User: The target is allulose-6-phosphate 3-epimerase from Enterobacteriaceae, or a portion of it. What kind of site does this 69-residue minibinder face?

Target sequence: MKISPSLMCMDLLKFKEQIEFIDSHADYFHIDIMDGHFVPNLTLSPFFVSQVKKLATKPLDCHLMVTRPQDYIAQLARAGADFITLHPETINGQAFRLIDEIRRHDMKVGLILKPGDAS

Starting binder: SLFLLLMLKDPKFRNMTRRLLRYFGKSLKSLKGPSEDKHYYYATAVAKDGTTYSVRRDKNDGAVTLKEQ

Computed backbone of the complex, before any changes:
Amino acid sequence: MKISPSLMCMDLLKFKEQIEFIDSHADYFHIDIMDGHFVPNLTLSPFFVSQVKKLATKPLDCHLMVTRPQDYIAQLARAGADFITLHPETINGQAFRLIDEIRRHDMKVGLILKPGDAS
Amino acid sequence: SLFLLLMLKDPKFRNMTRRLLRYFGKSLKSLKGPSEDKHYYYATAVAKDGTTYSVRRDKNDGAVTLKEQ
């Protein structure tokens, strides 16, 4: 089982200590990026990812909870992300095109499918 | 795939399998290795382009997550 604690809950006053702890004990960093529109919360950003990258040796998995994921791909690539995790419903049926863009930046893709009528 | 059909008939995996079919459509080549633990149902999805995904369905909230391998 792979362990990837969420950075959304970290104590920012202990940023370096907590990143180094996670790097030593986890398999991945899980970074939730929220725009306040797809979900009510506003947190973490590509800038935050770039700061984690300065300390991390483990992969960075960036979970996009944003209405316009296309606006973040290049930024997250430059910040050093290794995985982009998407909600396909946020891209209006164009998931395959966005997946291609993610792969062109040498990142890997994750997807989260919400519960639906198929249950 | 025969395994795909069996998973559609199995109540434990049917929900996850239907959601994968809804997302992939004809691009889903096969499903492999169904398993479960206390928290998740698992499978591997193979797309027609050869890409493989680790799939899990959370037993608590029903979310299905795929990660490219």

Advisor: The site combines strands with nearby helices and loops. Binder strand 5 pairs with a target strand, its V64, L66 and E68 forming backbone hydrogen bonds with target L113, L111 and V109, respectively. Binder helix 2 adds contacts through R19 and Y23. All structures and binding changes here are computational predictions, not experimental observations. Each candidate is compared with the parent sequence, the best design up to that point.

User: What happens with N15→R and L66→R in the binder?

Advisor: This candidate is predicted to bind far worse. N15, in helix 2, has no steady target contact, whereas L66 rests against target L111 and L113. Placing a charge against those leucines is probably costly, but no reliable pose emerges, and the effects of the two changes cannot be separated.

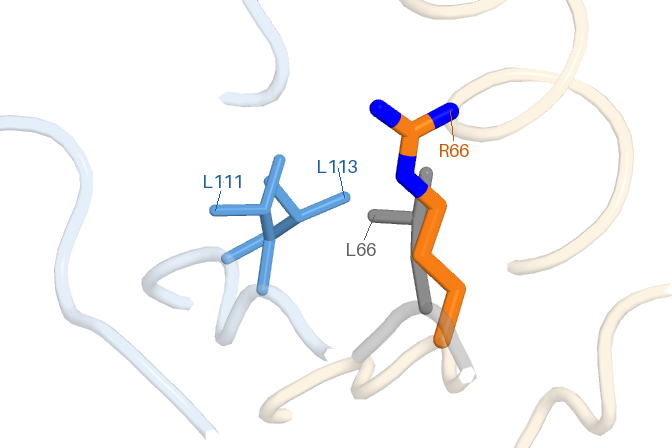
L66→R beside target L111 and L113, with the old side chain in gray, the new one in orange and target residues in blue. The close-ups each come from a single predicted structure, whose polar contacts are dashed; the description keeps to bonds found in a majority of the models.

User: What about L66→F with Q69→L?

Advisor: It is a poorer predicted binder, and its placement is uncertain. Phenylalanine keeps position 66 hydrophobic, but its rigid ring may fit badly against target L111 and L113. Loop residue Q69 only grazes target K108, though replacing it could also contribute.

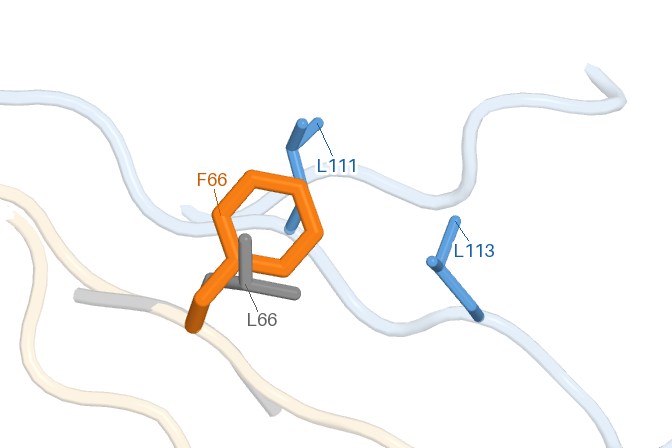
L66→F with target L111 and L113.

User: And R18→E with V64→L?

Advisor: Predicted binding is about the same, so the parent sequence stays. Neither side chain at 18, in helix 2, engages the target steadily. Leucine at 64 keeps valine's backbone hydrogen bond and packing with target L113, suggesting room for a slightly larger aliphatic group.

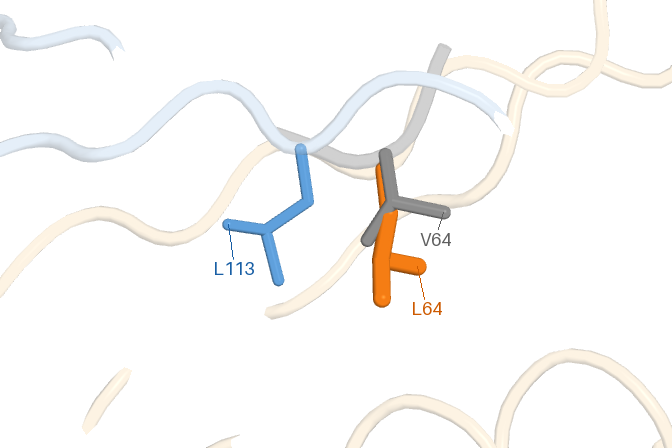
V64→L with target L113.

User: How do D61→S and L66→Q fare?

Advisor: The pair is predicted to bind far worse, with no dependable pose. Binder D61 lies in a loop and only brushes target P115. The likelier cause is glutamine's polar amide, which is ill suited to the target leucines that L66 covers.

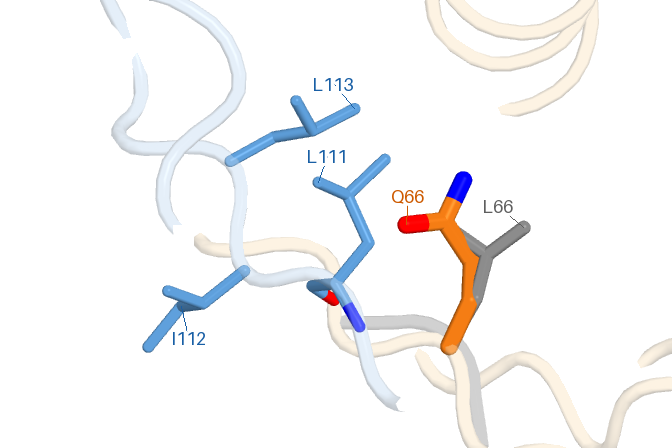
L66→Q with target L111, I112 and L113.

User: What does binder D61→L do alone?

Advisor: It leaves predicted binding essentially unchanged and is not kept. Leucine skims target P115 just as aspartate does, so this position appears to contribute little. Binder R22 gains a hydrogen bond to the backbone of target D117, without evident benefit.

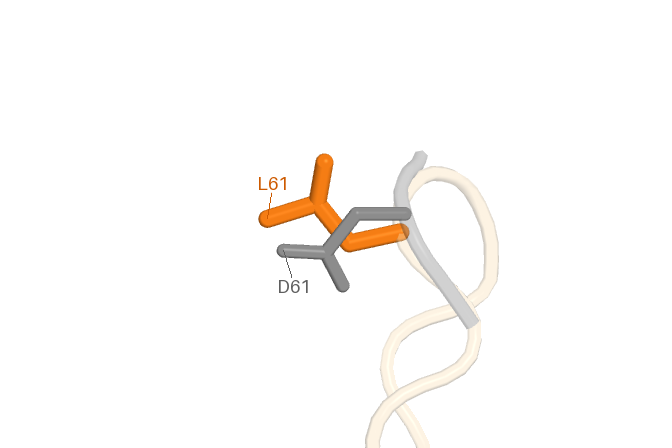
Binder D61→L, with no target residue near enough to draw.

User: And L66→E alone?

Advisor: This is a far poorer predicted binder, and it cannot be placed reliably. Here position 66 is isolated as the cause. A carboxylate would have to shed water to lie against target L111 and L113, which offer no compensating charge, and that plausibly destabilizes the strand pairing.

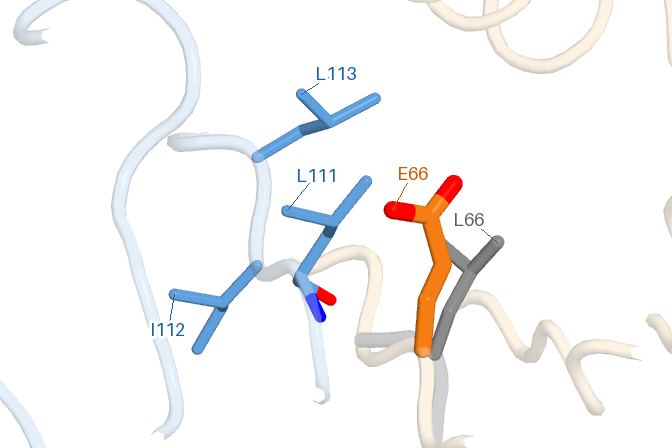
L66→E with target L111, I112 and L113.

User: What comes of E68→R?

Advisor: The candidate is predicted to bind far worse. E68, just past strand 5, forms a salt bridge with target R103, lies against K108 and hydrogen bonds to the V109 backbone. Arginine yields no trustworthy pose, probably because it brings a positive charge to an already positive patch.

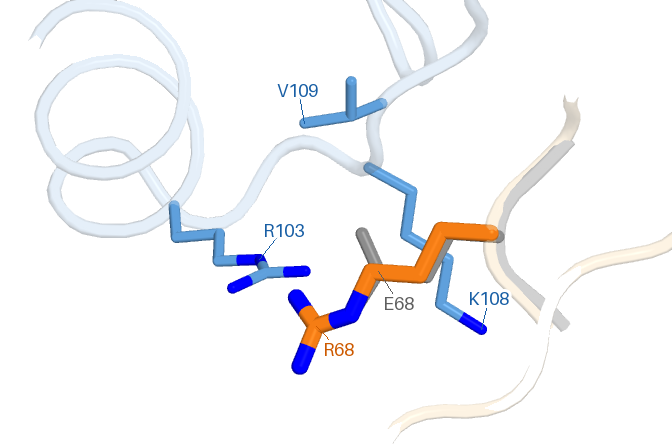
E68→R laid onto the parent sequence's pose, with target R103, K108 and V109.

User: How about N15→E with T52→R?

Advisor: This one is predicted to bind better and becomes the parent sequence. E15 makes a glancing contact with target G116 that asparagine lacks, while position 52, in strand 4, has no steady contact before or after. Binder R19 gains packing against target L113 and K114. Helix 2 may be settling more closely, but neither change can be credited alone.

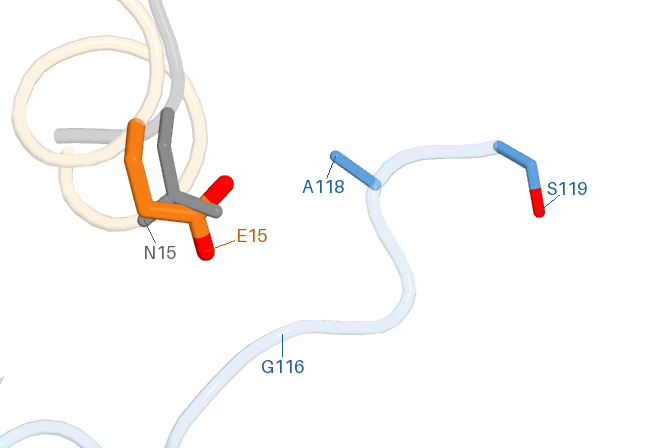
N15→E with target G116, A118 and S119.

User: What do R22→M and Y53→F give?

Advisor: They give a poorer predicted binder. In helix 2, methionine trades arginine's light contacts with target K114 through D117 for packing against A118. In strand 4, phenylalanine lacks tyrosine's hydroxyl, so it loses the hydrogen bond to target R103 and only grazes R103 and V109. Binder Y23 also loses its packing with target L111. Any of these losses could matter.

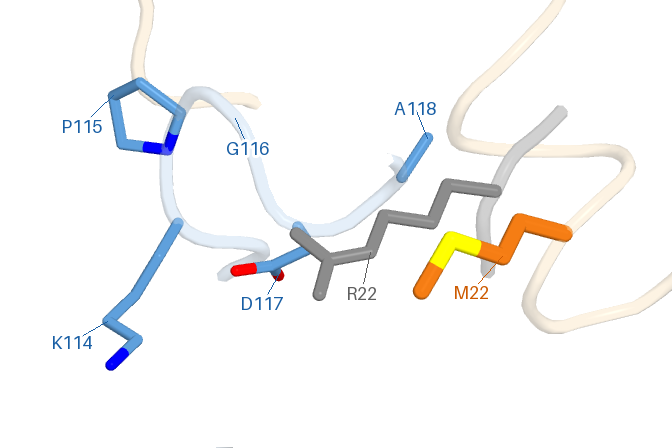
R22→M with target K114, P115, G116, D117 and A118.

User: And L66→R together with K67→F?

Advisor: The combination is predicted to bind far worse, and no credible pose appears. Arginine again replaces the leucine facing target L111 and L113. Its strand neighbor K67 touches target F83 and forms a salt bridge with target D61, which phenylalanine cannot reproduce. Both changes may hurt.

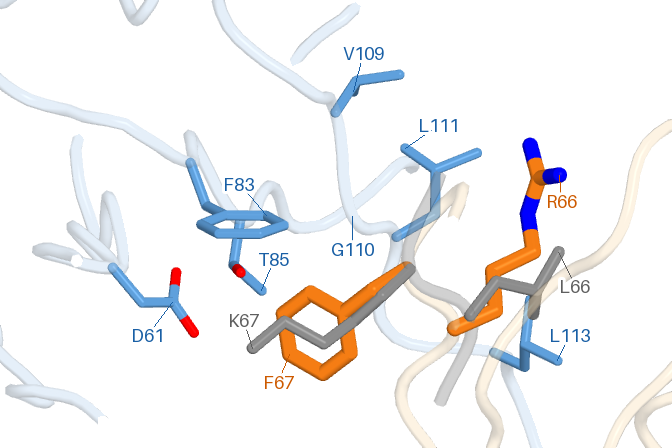
L66→R and K67→F with target residues including D61, F83, L111 and L113.

User: What about E15→D with L66→M?

Advisor: It is predicted to bind worse. Methionine keeps the backbone bond to target L111 and the packing against L111 and L113, while the shorter aspartate loses the faint contact with target G116. Packing also disappears between binder R19 and target K114, and between binder E68 and target V109. Either change could be loosening the fit.

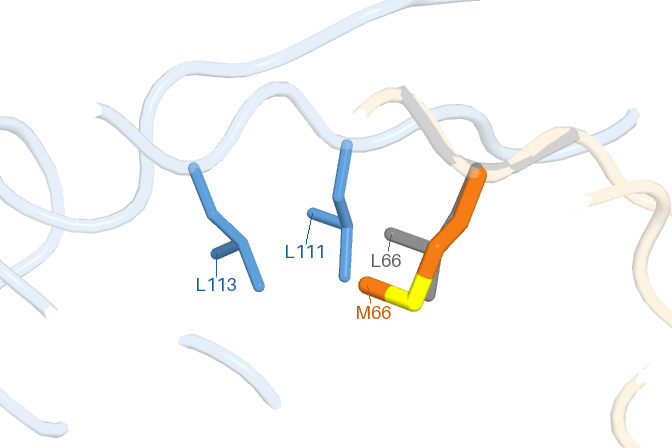
L66→M with target L111 and L113.

User: How does T51→Q with V64→W turn out?

Advisor: The result is a far poorer predicted binder with no reliable placement. In the parent sequence, T51 in strand 4 hydrogen bonds to target R103, and V64 sits against target L113. Tryptophan may be too bulky where leucine is tolerated, although glutamine could also disrupt the bond to R103.

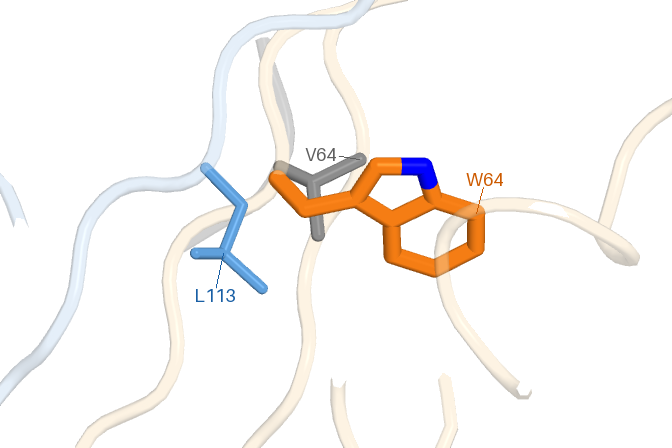
V64→W with target L113.

User: What happens with L20→K?

Advisor: This candidate is predicted to bind worse. L20, in helix 2, only brushes target L113, whereas lysine lies against P88, L111, I112 and L113 in a shifted pose. Binder K12 and M16 gain packing, but R19 loses its hydrogen bond to the target L113 backbone and its packing with K114 and P115. The cost of a charge among nonpolar residues may outweigh the added contact.

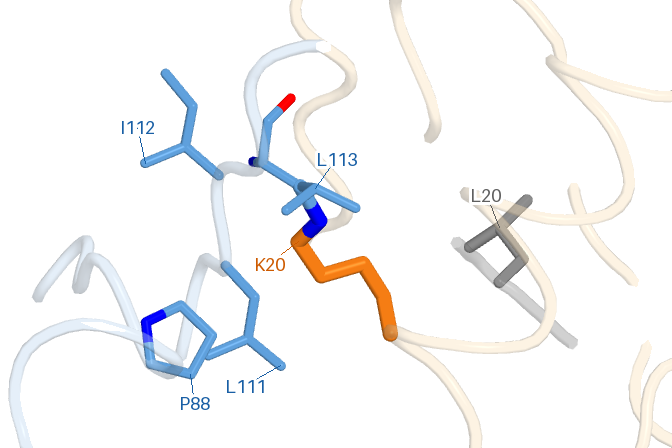
L20→K with target P88, L111, I112 and L113, the old binder laid onto the new pose.

User: And N60→D?

Advisor: It is predicted to bind about equally well and is not carried forward. Neither side chain at this loop position contacts the target steadily, so the added charge presumably has little to act on.

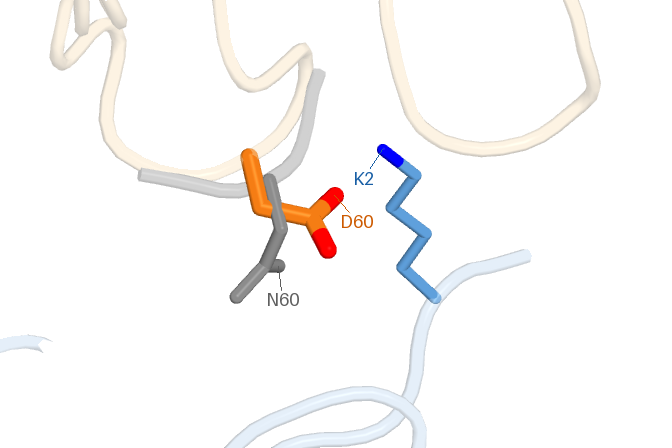
N60→D with target K2.

User: What does T51→D do?

Advisor: It makes a poorer predicted binder. Threonine's hydrogen bond to target R103 becomes a salt bridge, which looks favorable, so the contacts do not explain the result. Aspartate may suit the strand less well, or crowd negative charge around an arginine already paired with binder E68.

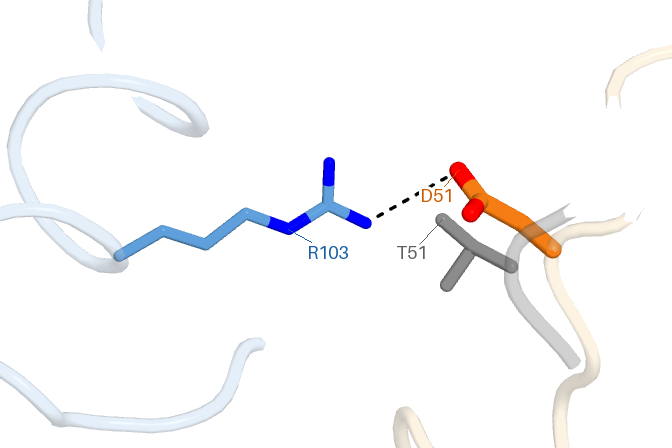
T51→D with target R103.

User: How about T17→I?

Advisor: This candidate is predicted to bind far better and becomes the parent sequence. Neither threonine nor isoleucine at this helix 2 position contacts the target steadily, but the pose shifts. Binder M16 now rests against target L113, K114 and P115, while R19 gives up its bond to the L113 backbone and its packing with K114 and P115.

Isoleucine may alter how the helix sits within the binder, and thus the face it presents. That is an inference: L20→K causes a similar exchange of contacts with the opposite outcome, so the exchange alone does not explain the gain.

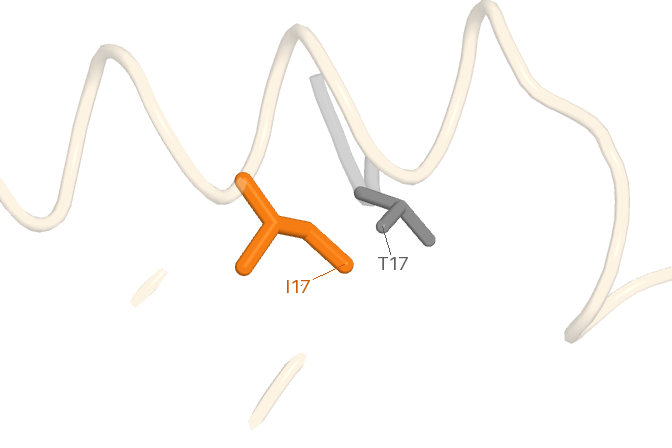
T17→I, the old binder laid onto the new pose, with no target residue near enough to draw.

User: What comes of S54→A?

Advisor: Predicted binding holds about level, and the parent sequence stays. This strand 4 position has no steady target contact with either residue, so serine's hydroxyl seems dispensable.

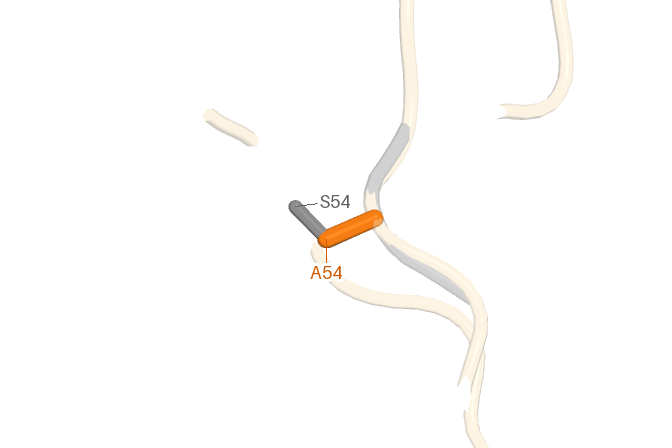
S54→A, with no target residue close enough to show.

User: And L8→V?

Advisor: It is a comparable predicted binder and is not adopted. Neither leucine nor valine engages the target from this helix 1 position, and the binder appears to accommodate the smaller side chain.

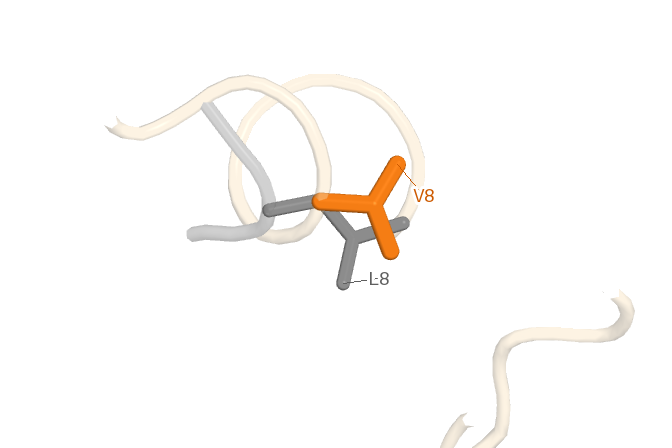
L8→V, with no target residue within drawing range.

User: Which design is best overall?

Advisor: The one carrying N15→E, T17→I and T52→R, which is predicted to bind far better than the start and has a confidently modelled interface.

Final binder: SLFLLLMLKDPKFREMIRRLLRYFGKSLKSLKGPSEDKHYYYATAVAKDGTRYSVRRDKNDGAVTLKEQ

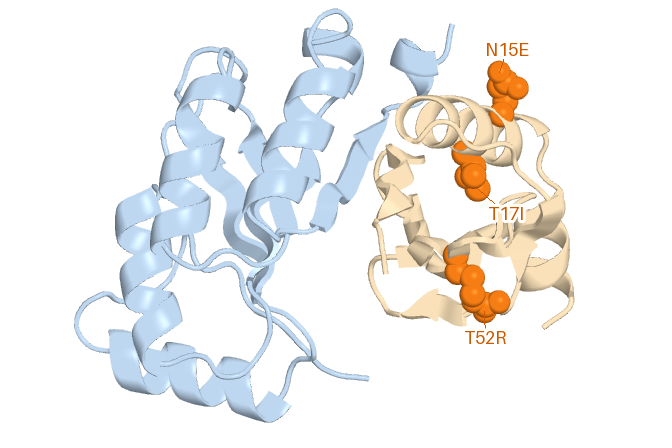
The whole final complex, with the target in pale blue, the binder in pale orange and side chains that differ from the start as orange spheres.

User: What does this target want from a binder?

Advisor: The predictions favor a paired strand supported by a largely hydrophobic helix face. Binder V64, L66 and E68 supply the backbone bonds to target L113, L111 and V109. Position 64 suits a modest aliphatic side chain, valine or leucine. Position 66 favors leucine: every candidate with a polar or charged residue there is predicted to bind far worse, and those with phenylalanine or methionine worse, though only glutamate is tested alone. Complementary charges finish this segment, with binder K67 meeting target D61 and binder E68 meeting target R103.

On helix 2 of the final design, M16, R19 and L20 gather around target L113. The aromatic Y23 covers target P88, A95, F96 and L111, and F24 covers I99, V109 and L111. None of the retained changes is itself a main contact, so positions that may influence the pose indirectly, as isoleucine at 17 seems to, deserve attention.

The predictions argue against lysine at 20, aspartate at 51, a charge at 66 and a reversed charge at 68. Less certainly, because the evidence comes from paired changes, they also disfavor a bulky ring at 64, removing the hydroxyl of Y53 and giving up the positive charge at 67.